# Reviewing nanobody substitutions against a STAS/SEC14 domain protein

The target is a STAS/SEC14 domain-containing protein from Sphingomonadales.

Target sequence: MSAEFSIEADPSRDLIRIRMSGFFTQADLLEFLAARRDAHAELHCGPNQHLTLNDLREMKIQSQEMVDAFRAILADPLYRSRRLAFVVGPTLARTQLMRALDARNARCFEDRWTAEAWLHLESAEAA

Starting nanobody, numbered sequentially along the chain: EVQLVESGGGLVQAGGSLRLSCAASGRIPSDYFMGWFRQAPGKERTFVARIFWLIGFTYYADSVKGRFTISRDNAKNTVYLQMNSLKPEDTAIYYCAAGWNLANPGENDYWGQGTQVTVSS

Predicted starting complex, target first:
């Protein structure tokens, strides 16, 4: 019903972990963005060098206004991550996400474990 | 560091219109609000309107809803306040502001020097 979210920074891995659920209003989105700013302040890497995991399995279908707002947020170069992984359920919210995705360095996954592995794969496979 | 410069103030008769502009120097963080406050003689500075820079969500004081419109041009780093159906009680110095939480302004916010708006009856 109402939106809920959590944002945790893991500075040792240059990673922001996000979980979002429910139906976001404008007020919910602004609270989310403030929390995101606070979480990013804990990171030690340079701009845009962080990784982001966003667990959306509990997200509901959002209004078109909110889909457009999320698209603007994802396109914002200030917070753009080096890699972005989404964990999505088989729900219609996945369709809205695909419309908002920046194809560069972003992927969707069905489980968190695989998503986190992919986020770090480039580092592990660097020759 | 952001510097804000207001323009467009002046003398106007009741029922008239003015458009204020606020040009920002330097980059406005995308998660900031820009907005307008006003201060009548002998009164505290009060909120008029604000706009969320990245997305364009707008908020207005009840006293100006339907008469004033805030807008932005991200390419020009400028916010505007279109003031219609002006009343003598709108007379004030209008200040442009930028900050991440203009609902509760604080010491980390940026402020312009203000532009006078005078509405004669």
């Amino acid at each position: 019903m109402s939106a809920e979210f959590s944002i945790e920074a893991d500075p040792s891995r240059d990673l922001i972990r996000i979980r979002m659920s429910g139906f976001f209003t404008q007020a919910d989105l602004l609270e989310f963005l403030a929390a995101r700013r606070d979480a990013h302040a804990e990171l030690h890497c340079g701009p845009n060098q962080h990784l982001t995991l966003n667990d959306l399995r509990e997200m509901k279908i959002q209004s078109q206004e909110m889909v457009d707002a999320f698209r603007a947020i994802l396109a914002d170069p200030l917070y753009r991550s080096r890699r972005l992984a989404f964990v999505v359920g088989p729900t219609l919210a996945r369709t809205q996400l695909m419309r908002a995705l920046d194809a560069r360095n972003a992927r969707c996954f069905e489980d968190r474990w695989t998503a986190e592995a992919w986020l770090h794969l480039e580092s592990a496979e660097a020759a | 560091e952001v510097q804000l410069v207001e323009s467009g103030g002046g003398l106007v008769q009741a029922g008239g219109s003015l458009r204020l502009s606020c040009a920002a120097s330097g980059r406005i963080p995308s998660d900031y609000f820009m907005g307008w406050f006003r201060q009548a003689p002998g009164k505290e500075r009060t909120f008029v309107a604000r706009i969320f820079w990245l997305i364009g969500f707008t908020y207005y004081a009840d006293s100006v809803k339907g008469r004033f419109t805030i807008s932005r041009d991200n390419a020009k780093n400028t916010v505007y306040l279109q003031m219609n159906s002006l009343k003598p009680e709108d007379t004030a110095i209008y200040y442009c502001a930028a900050g991440w939480n203009l609902a509760n302004p604080g010491e980390n916010d940026y402020w312009g020097q203000g532009t006078q708006v005078t509405v004669s009856s």

Every structure and outcome here is a computed prediction, and no binding has been measured.

## S30T

The first mutant replaces binder Ser30, in CDR1, with threonine. The starting design, which serves as the first reference, has no reliable placement on the target, so Ser30 has no contacts to report. The predicted outcome is binding on par with the reference.

The mutant cannot be placed either. Threonine keeps the hydroxyl and adds only a methyl group, which may be why little changes. The substitution is not carried forward.

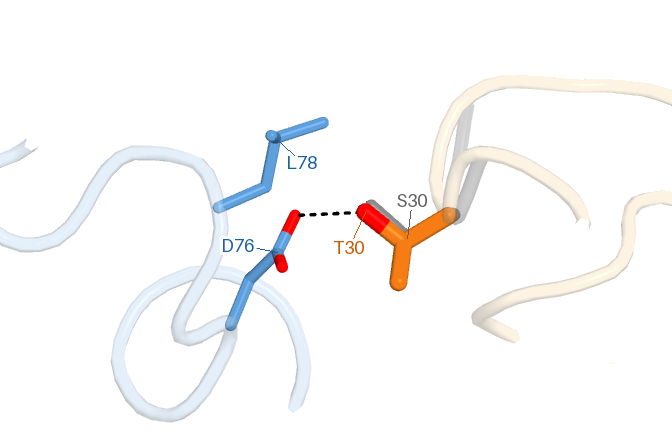
S30T is shown near target Asp76 and Leu78, with the old side chain in gray, the new one in orange and target residues in blue. Dashes in these pictures mark polar contacts in a single prediction; the text goes by what most predictions agree on, which may be fewer bonds.

## I55M

Binder Ile55, in CDR2 and also without assignable partners, becomes methionine. Once I55M is made, the binder is expected to grip the target about as tightly as the reference does.

The pose remains uncertain, so this exchange of a branched hydrophobic side chain for a flexible one says little about the site. Ile55 stays.

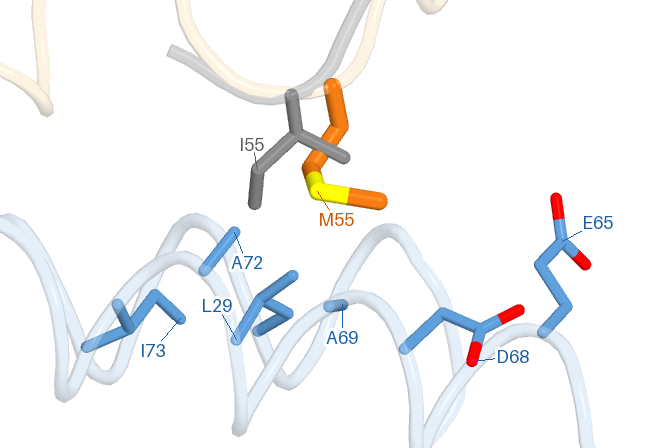
I55M is shown with target Leu29, Glu65, Asp68, Ala69, Ala72 and Ile73.

## L54F

The neighboring CDR2 residue, Leu54, has no established contacts and is changed to phenylalanine. Should the binder carry L54F, its predicted affinity falls.

No dependable pose emerges. A rigid ring may be harder to accommodate than leucine, but there are no contacts to support that idea. The reference is unchanged.

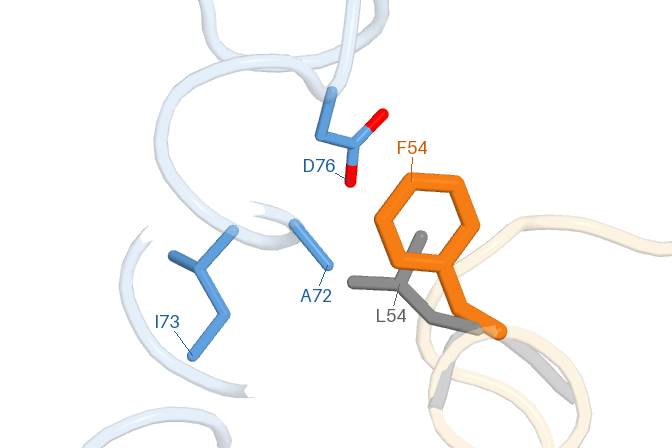
L54F is shown with target Ala72, Ile73 and Asp76.

## L54M

The same leucine, its partners still unknown, now becomes methionine. The modelled result is a looser binder than the reference.

This mutant also lacks a trustworthy placement. Both replacements are hydrophobic, which suggests that hydrophobicity alone is not enough at position 54. Leucine is retained.

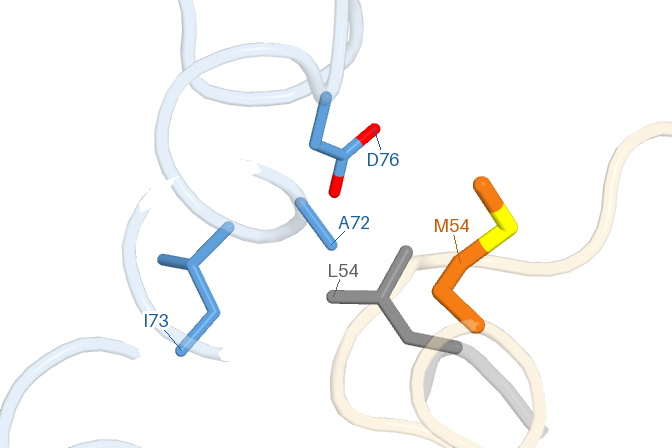
L54M is shown with target Ala72, Ile73 and Asp76.

## F57I

Binder Phe57, another CDR2 residue with no defined contacts, becomes isoleucine. With F57I in place, the binder is predicted to hold the target more loosely than the reference does.

The complex is again unresolved. Losing the broad aromatic face could cost packing surface, though this is an inference from chemistry alone. Phe57 stays.

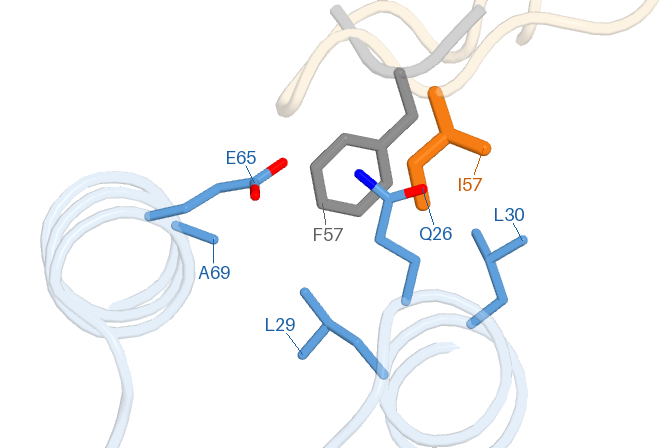
F57I is shown with target Gln26, Leu29, Leu30, Glu65 and Ala69.

## S30G

Binder Ser30, still without identifiable partners, is reduced to glycine. If the binder carries S30G, its computed affinity drops.

No pose is firm enough to explain the loss. Since threonine is tolerated and glycine is not, the hydroxyl may matter, or glycine may make CDR1 too flexible. Serine is kept.

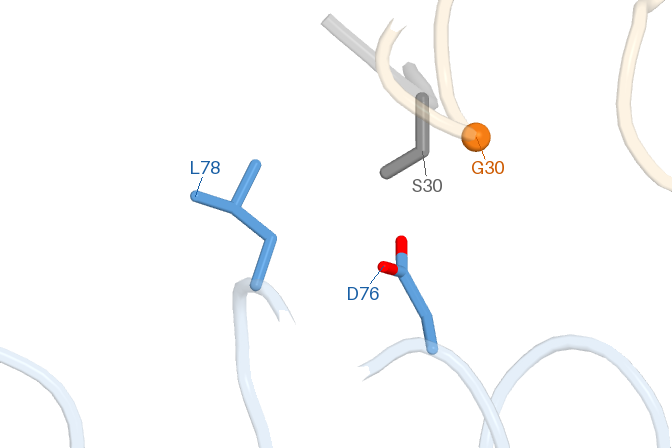
S30G is shown with target Asp76 and Leu78.

## D31E

Binder Asp31, in CDR1, has no contacts that can be assigned. Glutamate keeps its negative charge and lengthens the side chain by one methylene. The prediction is tighter binding than the reference.

A credible pose now appears, with Glu31 forming salt bridges to Arg36 and Arg37 on a target helix. The extra reach probably lets the carboxylate engage both arginines and helps settle the binder in one orientation. D31E is carried forward as the new reference.

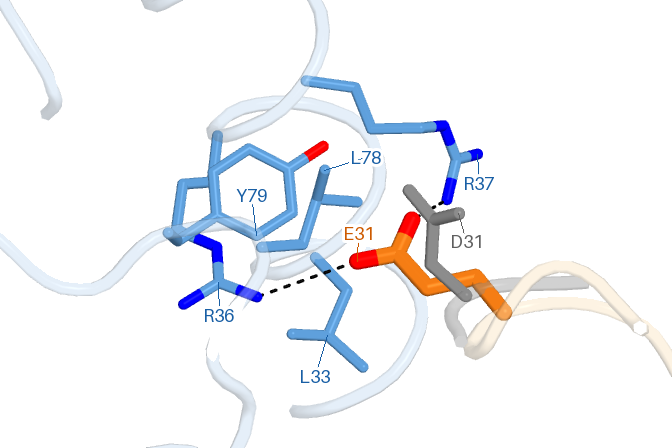
D31E is shown with target Leu33, Arg36, Arg37, Leu78 and Tyr79.

## L54Y

In the Glu31 reference, binder Leu54 rests against target Ile73 and Asp76, where a helix gives way to a loop. Once it becomes tyrosine, the binder is expected to grip the target far more loosely.

The mutant loses its defined pose. Together with the earlier phenylalanine result, this suggests that an aromatic ring fits poorly in the space leucine occupies. The reference stands.

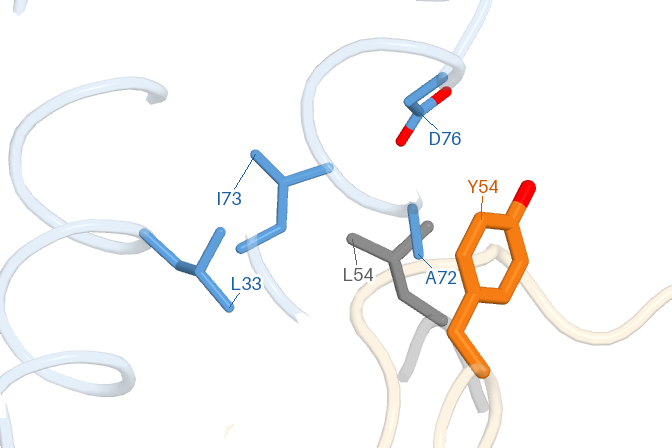
L54Y is shown with target Leu33, Ala72, Ile73 and Asp76.

## L54M revisited

Methionine is now tested alongside Glu31, replacing the leucine that touches target Ile73 and Asp76. Should the binder carry L54M on this background, its predicted affinity falls.

The pose survives. Met54 keeps the contact with Ile73 but meets target Ala72 in place of Asp76. The unbranched chain appears to settle differently, and may fill the site less snugly than leucine does. The result agrees with the earlier methionine mutant, and Leu54 stays.

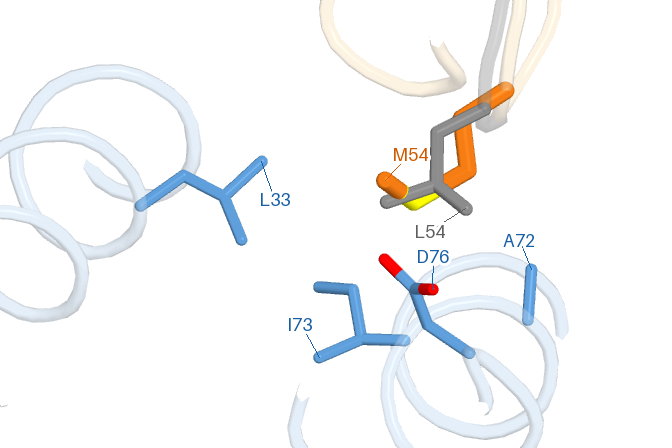
L54M is shown with target Leu33, Ala72, Ile73 and Asp76.

## L54R

Arginine at binder position 54 puts a positive charge where leucine lies against target Ile73 and the acidic Asp76. The computed outcome is much looser binding than the reference.

The binder can no longer be placed reliably. Pairing with Asp76 is conceivable, but a long, charged side chain probably suits the Ile73 surface poorly, and target Arg36 nearby may repel it. Leucine is retained, and its compact, branched shape is a plausible advantage over every replacement tried.

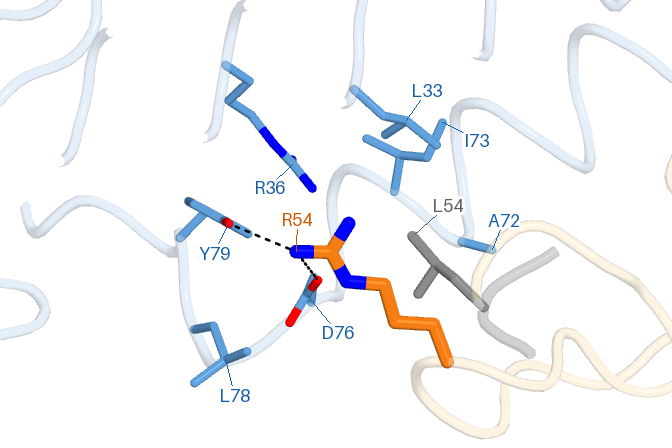
L54R is shown with target Leu33, Arg36, Ala72, Ile73, Asp76, Leu78 and Tyr79.

## I55V

Binder Ile55 touches target Leu29, Ala69 and Ile73, a hydrophobic patch spanning two helices. Valine keeps the branching and removes one carbon. With I55V made, the binder is predicted to grip the target more tightly than the reference does.

Val55 touches only Ala69, so added contact does not explain the gain. One possibility is that isoleucine is a little crowded here and the shorter side chain lets the rest of CDR2 seat better. I55V joins D31E in the reference.

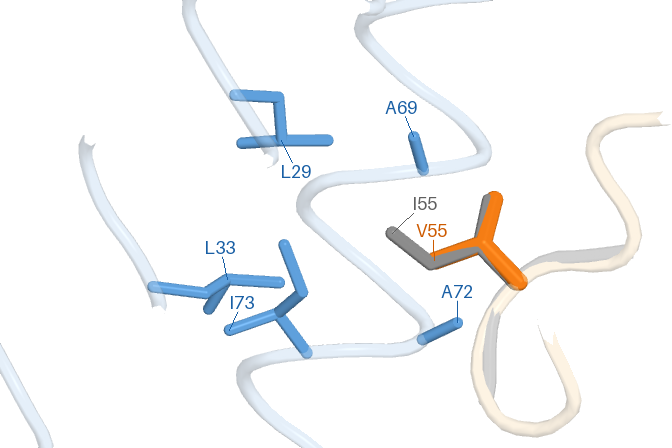
I55V is shown with target Leu29, Leu33, Ala69, Ala72 and Ile73.

## V55M

Binder Val55, which sits against target Ala69, is lengthened to methionine. If the binder carries V55M, its modelled affinity falls sharply.

The pose becomes uncertain, consistent with a site that has little room for a long side chain. Methionine looks neutral in the earlier I55M mutant, but that comparison is with isoleucine in a design that has no defined pose to lose. Val55 stays.

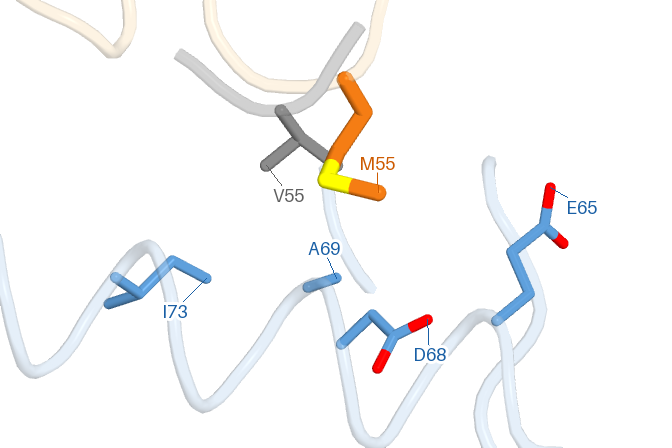
V55M is shown with target Glu65, Asp68, Ala69 and Ile73.

## W100Y

Binder Trp100, in CDR3, lies against target Arg37, one of the salt-bridge partners of Glu31. Tyrosine offers a smaller aromatic ring and a hydroxyl. The predicted result is a tighter binder than the reference.

Tyr100 keeps the contact with Arg37, and binder Glu31 gains packing against target Leu33. Aromatic rings generally sit well against arginine, and the smaller one may do so while leaving CDR1 room to approach the helix. W100Y is carried forward with D31E and I55V.

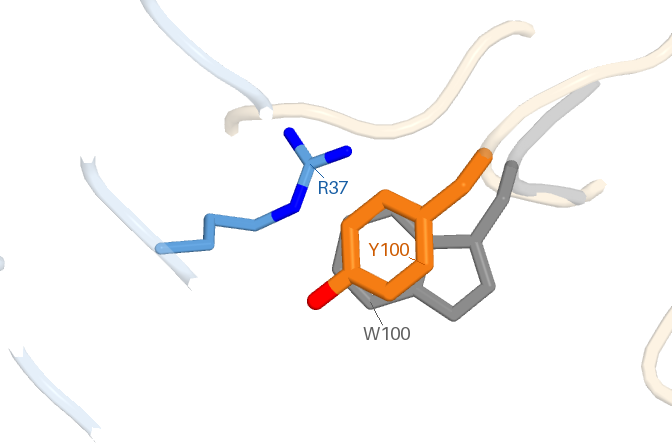
W100Y is shown with target Arg37.

## F52H

Binder Phe52, in CDR2, covers target Leu30 and Leu33. Histidine is also aromatic, but smaller and more polar. Once F52H is made, the binder is expected to hold the target more loosely than the reference does.

His52 keeps Leu30 and loses Leu33, and the changes spread to other binder residues. Glu31 also loses Leu33, while gaining a hydrogen bond to target Tyr79 and escaping the like charge of target Asp76. Leu54 picks up target Ala72, and Val55 picks up Ile73.

Several of those changes look favorable in isolation. The likeliest reading is that they do not repay the lost hydrophobic cover over Leu33. Phe52 is retained.

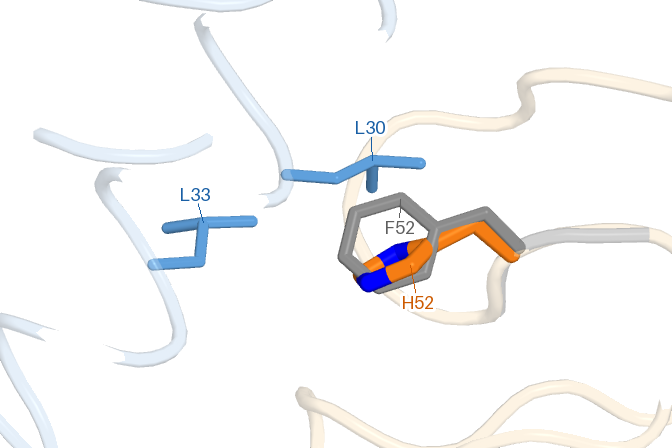
F52H is shown with target Leu30 and Leu33.

## Y59P

Binder Tyr59, at the end of CDR2, makes a hydrogen bond to target Gln26 and is replaced by proline. Should the binder carry Y59P, its predicted affinity drops steeply.

No reliable pose remains. Proline removes the hydrogen-bonding side chain and also constrains the backbone, which could distort the strand supporting CDR2. This mutant cannot separate the two effects. Tyr59 stays.

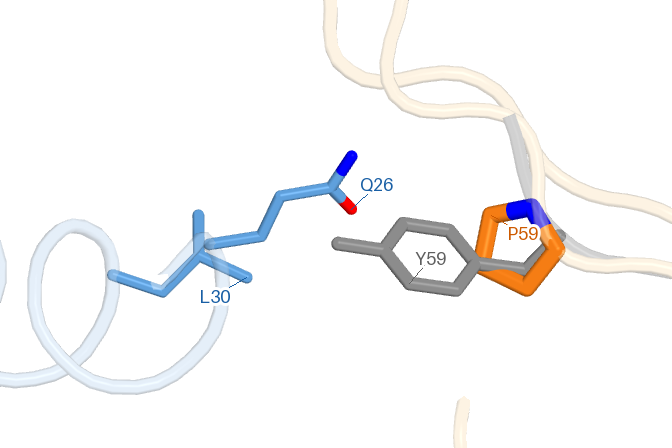
Y59P, laid onto the earlier design's pose, is shown with target Gln26 and Leu30.

## F57G

Binder Phe57 spans two target helices, touching Gln26 and Leu29 on one and Glu65 and Ala69 on the other. Glycine removes the side chain entirely. The computed outcome is far looser binding than the reference.

The mutant has no dependable placement. Added loop flexibility may contribute, but isoleucine also does worse on the starting background, which points to the ring's broad packing surface as the feature that matters. Phe57 is kept.

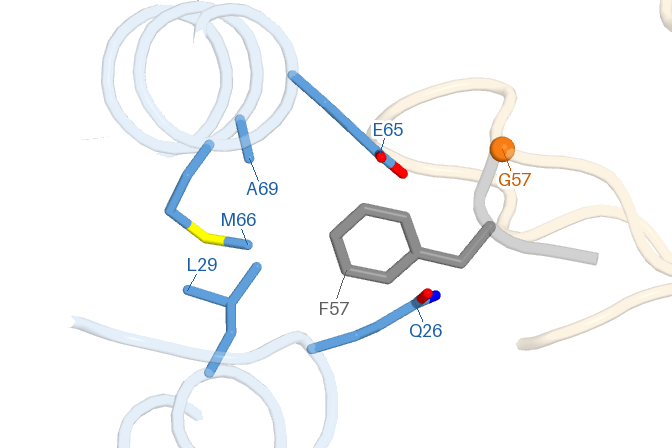
F57G is shown with target Gln26, Leu29, Glu65, Met66 and Ala69.

## D31E+I55V+W100Y

The best design overall carries D31E+I55V+W100Y. It is predicted to bind far better than the starting nanobody, although confidence in its modelled interface is only moderate.

Final sequence: EVQLVESGGGLVQAGGSLRLSCAASGRIPSEYFMGWFRQAPGKERTFVARIFWLVGFTYYADSVKGRFTISRDNAKNTVYLQMNSLKPEDTAIYYCAAGYNLANPGENDYWGQGTQVTVSS

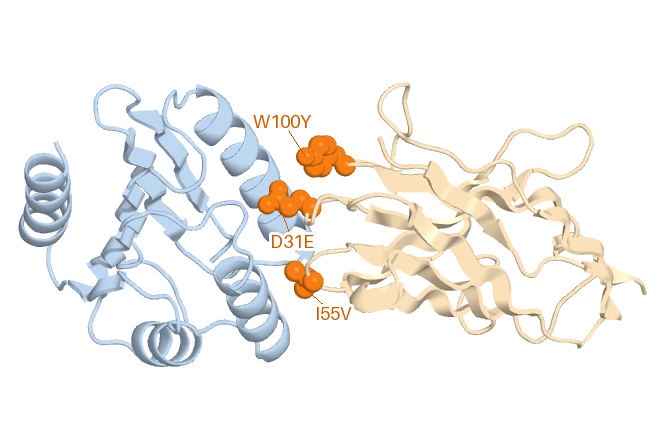
The whole final complex is shown with the target in pale blue, the binder in pale orange and the side chains that differ from the start as orange spheres.

## What this target wants from a binder

The predictions favor an acidic side chain with enough reach for target Arg36 and Arg37. Glutamate at binder position 31 does this better than aspartate, despite lying close to target Asp76. Beside Arg37, tyrosine is preferred to tryptophan at position 100. Binder Ser30 makes a hydrogen bond to Asp76 in the final model, which supports keeping a hydroxyl there.

Across the hydrophobic faces of the target helices, the predictions favor closely matched shapes. Binder Phe52 covers Leu30 and Leu33, and Phe57 bridges the two helices. Leu54 suits the site at Ile73 and Asp76, while the small Val55 suits Ala69. At the edge, binder Tyr59 supplies a hydrogen bond to Gln26. Binder Phe33 also touches target Leu30, but no mutant tests its contribution.

The models argue against aromatic residues, methionine or arginine at binder position 54, methionine at 55, histidine at 52, isoleucine or glycine at 57, proline at 59 and glycine at 30. Where they favor a change, it is a small adjustment of length or size that keeps the side chain's chemistry.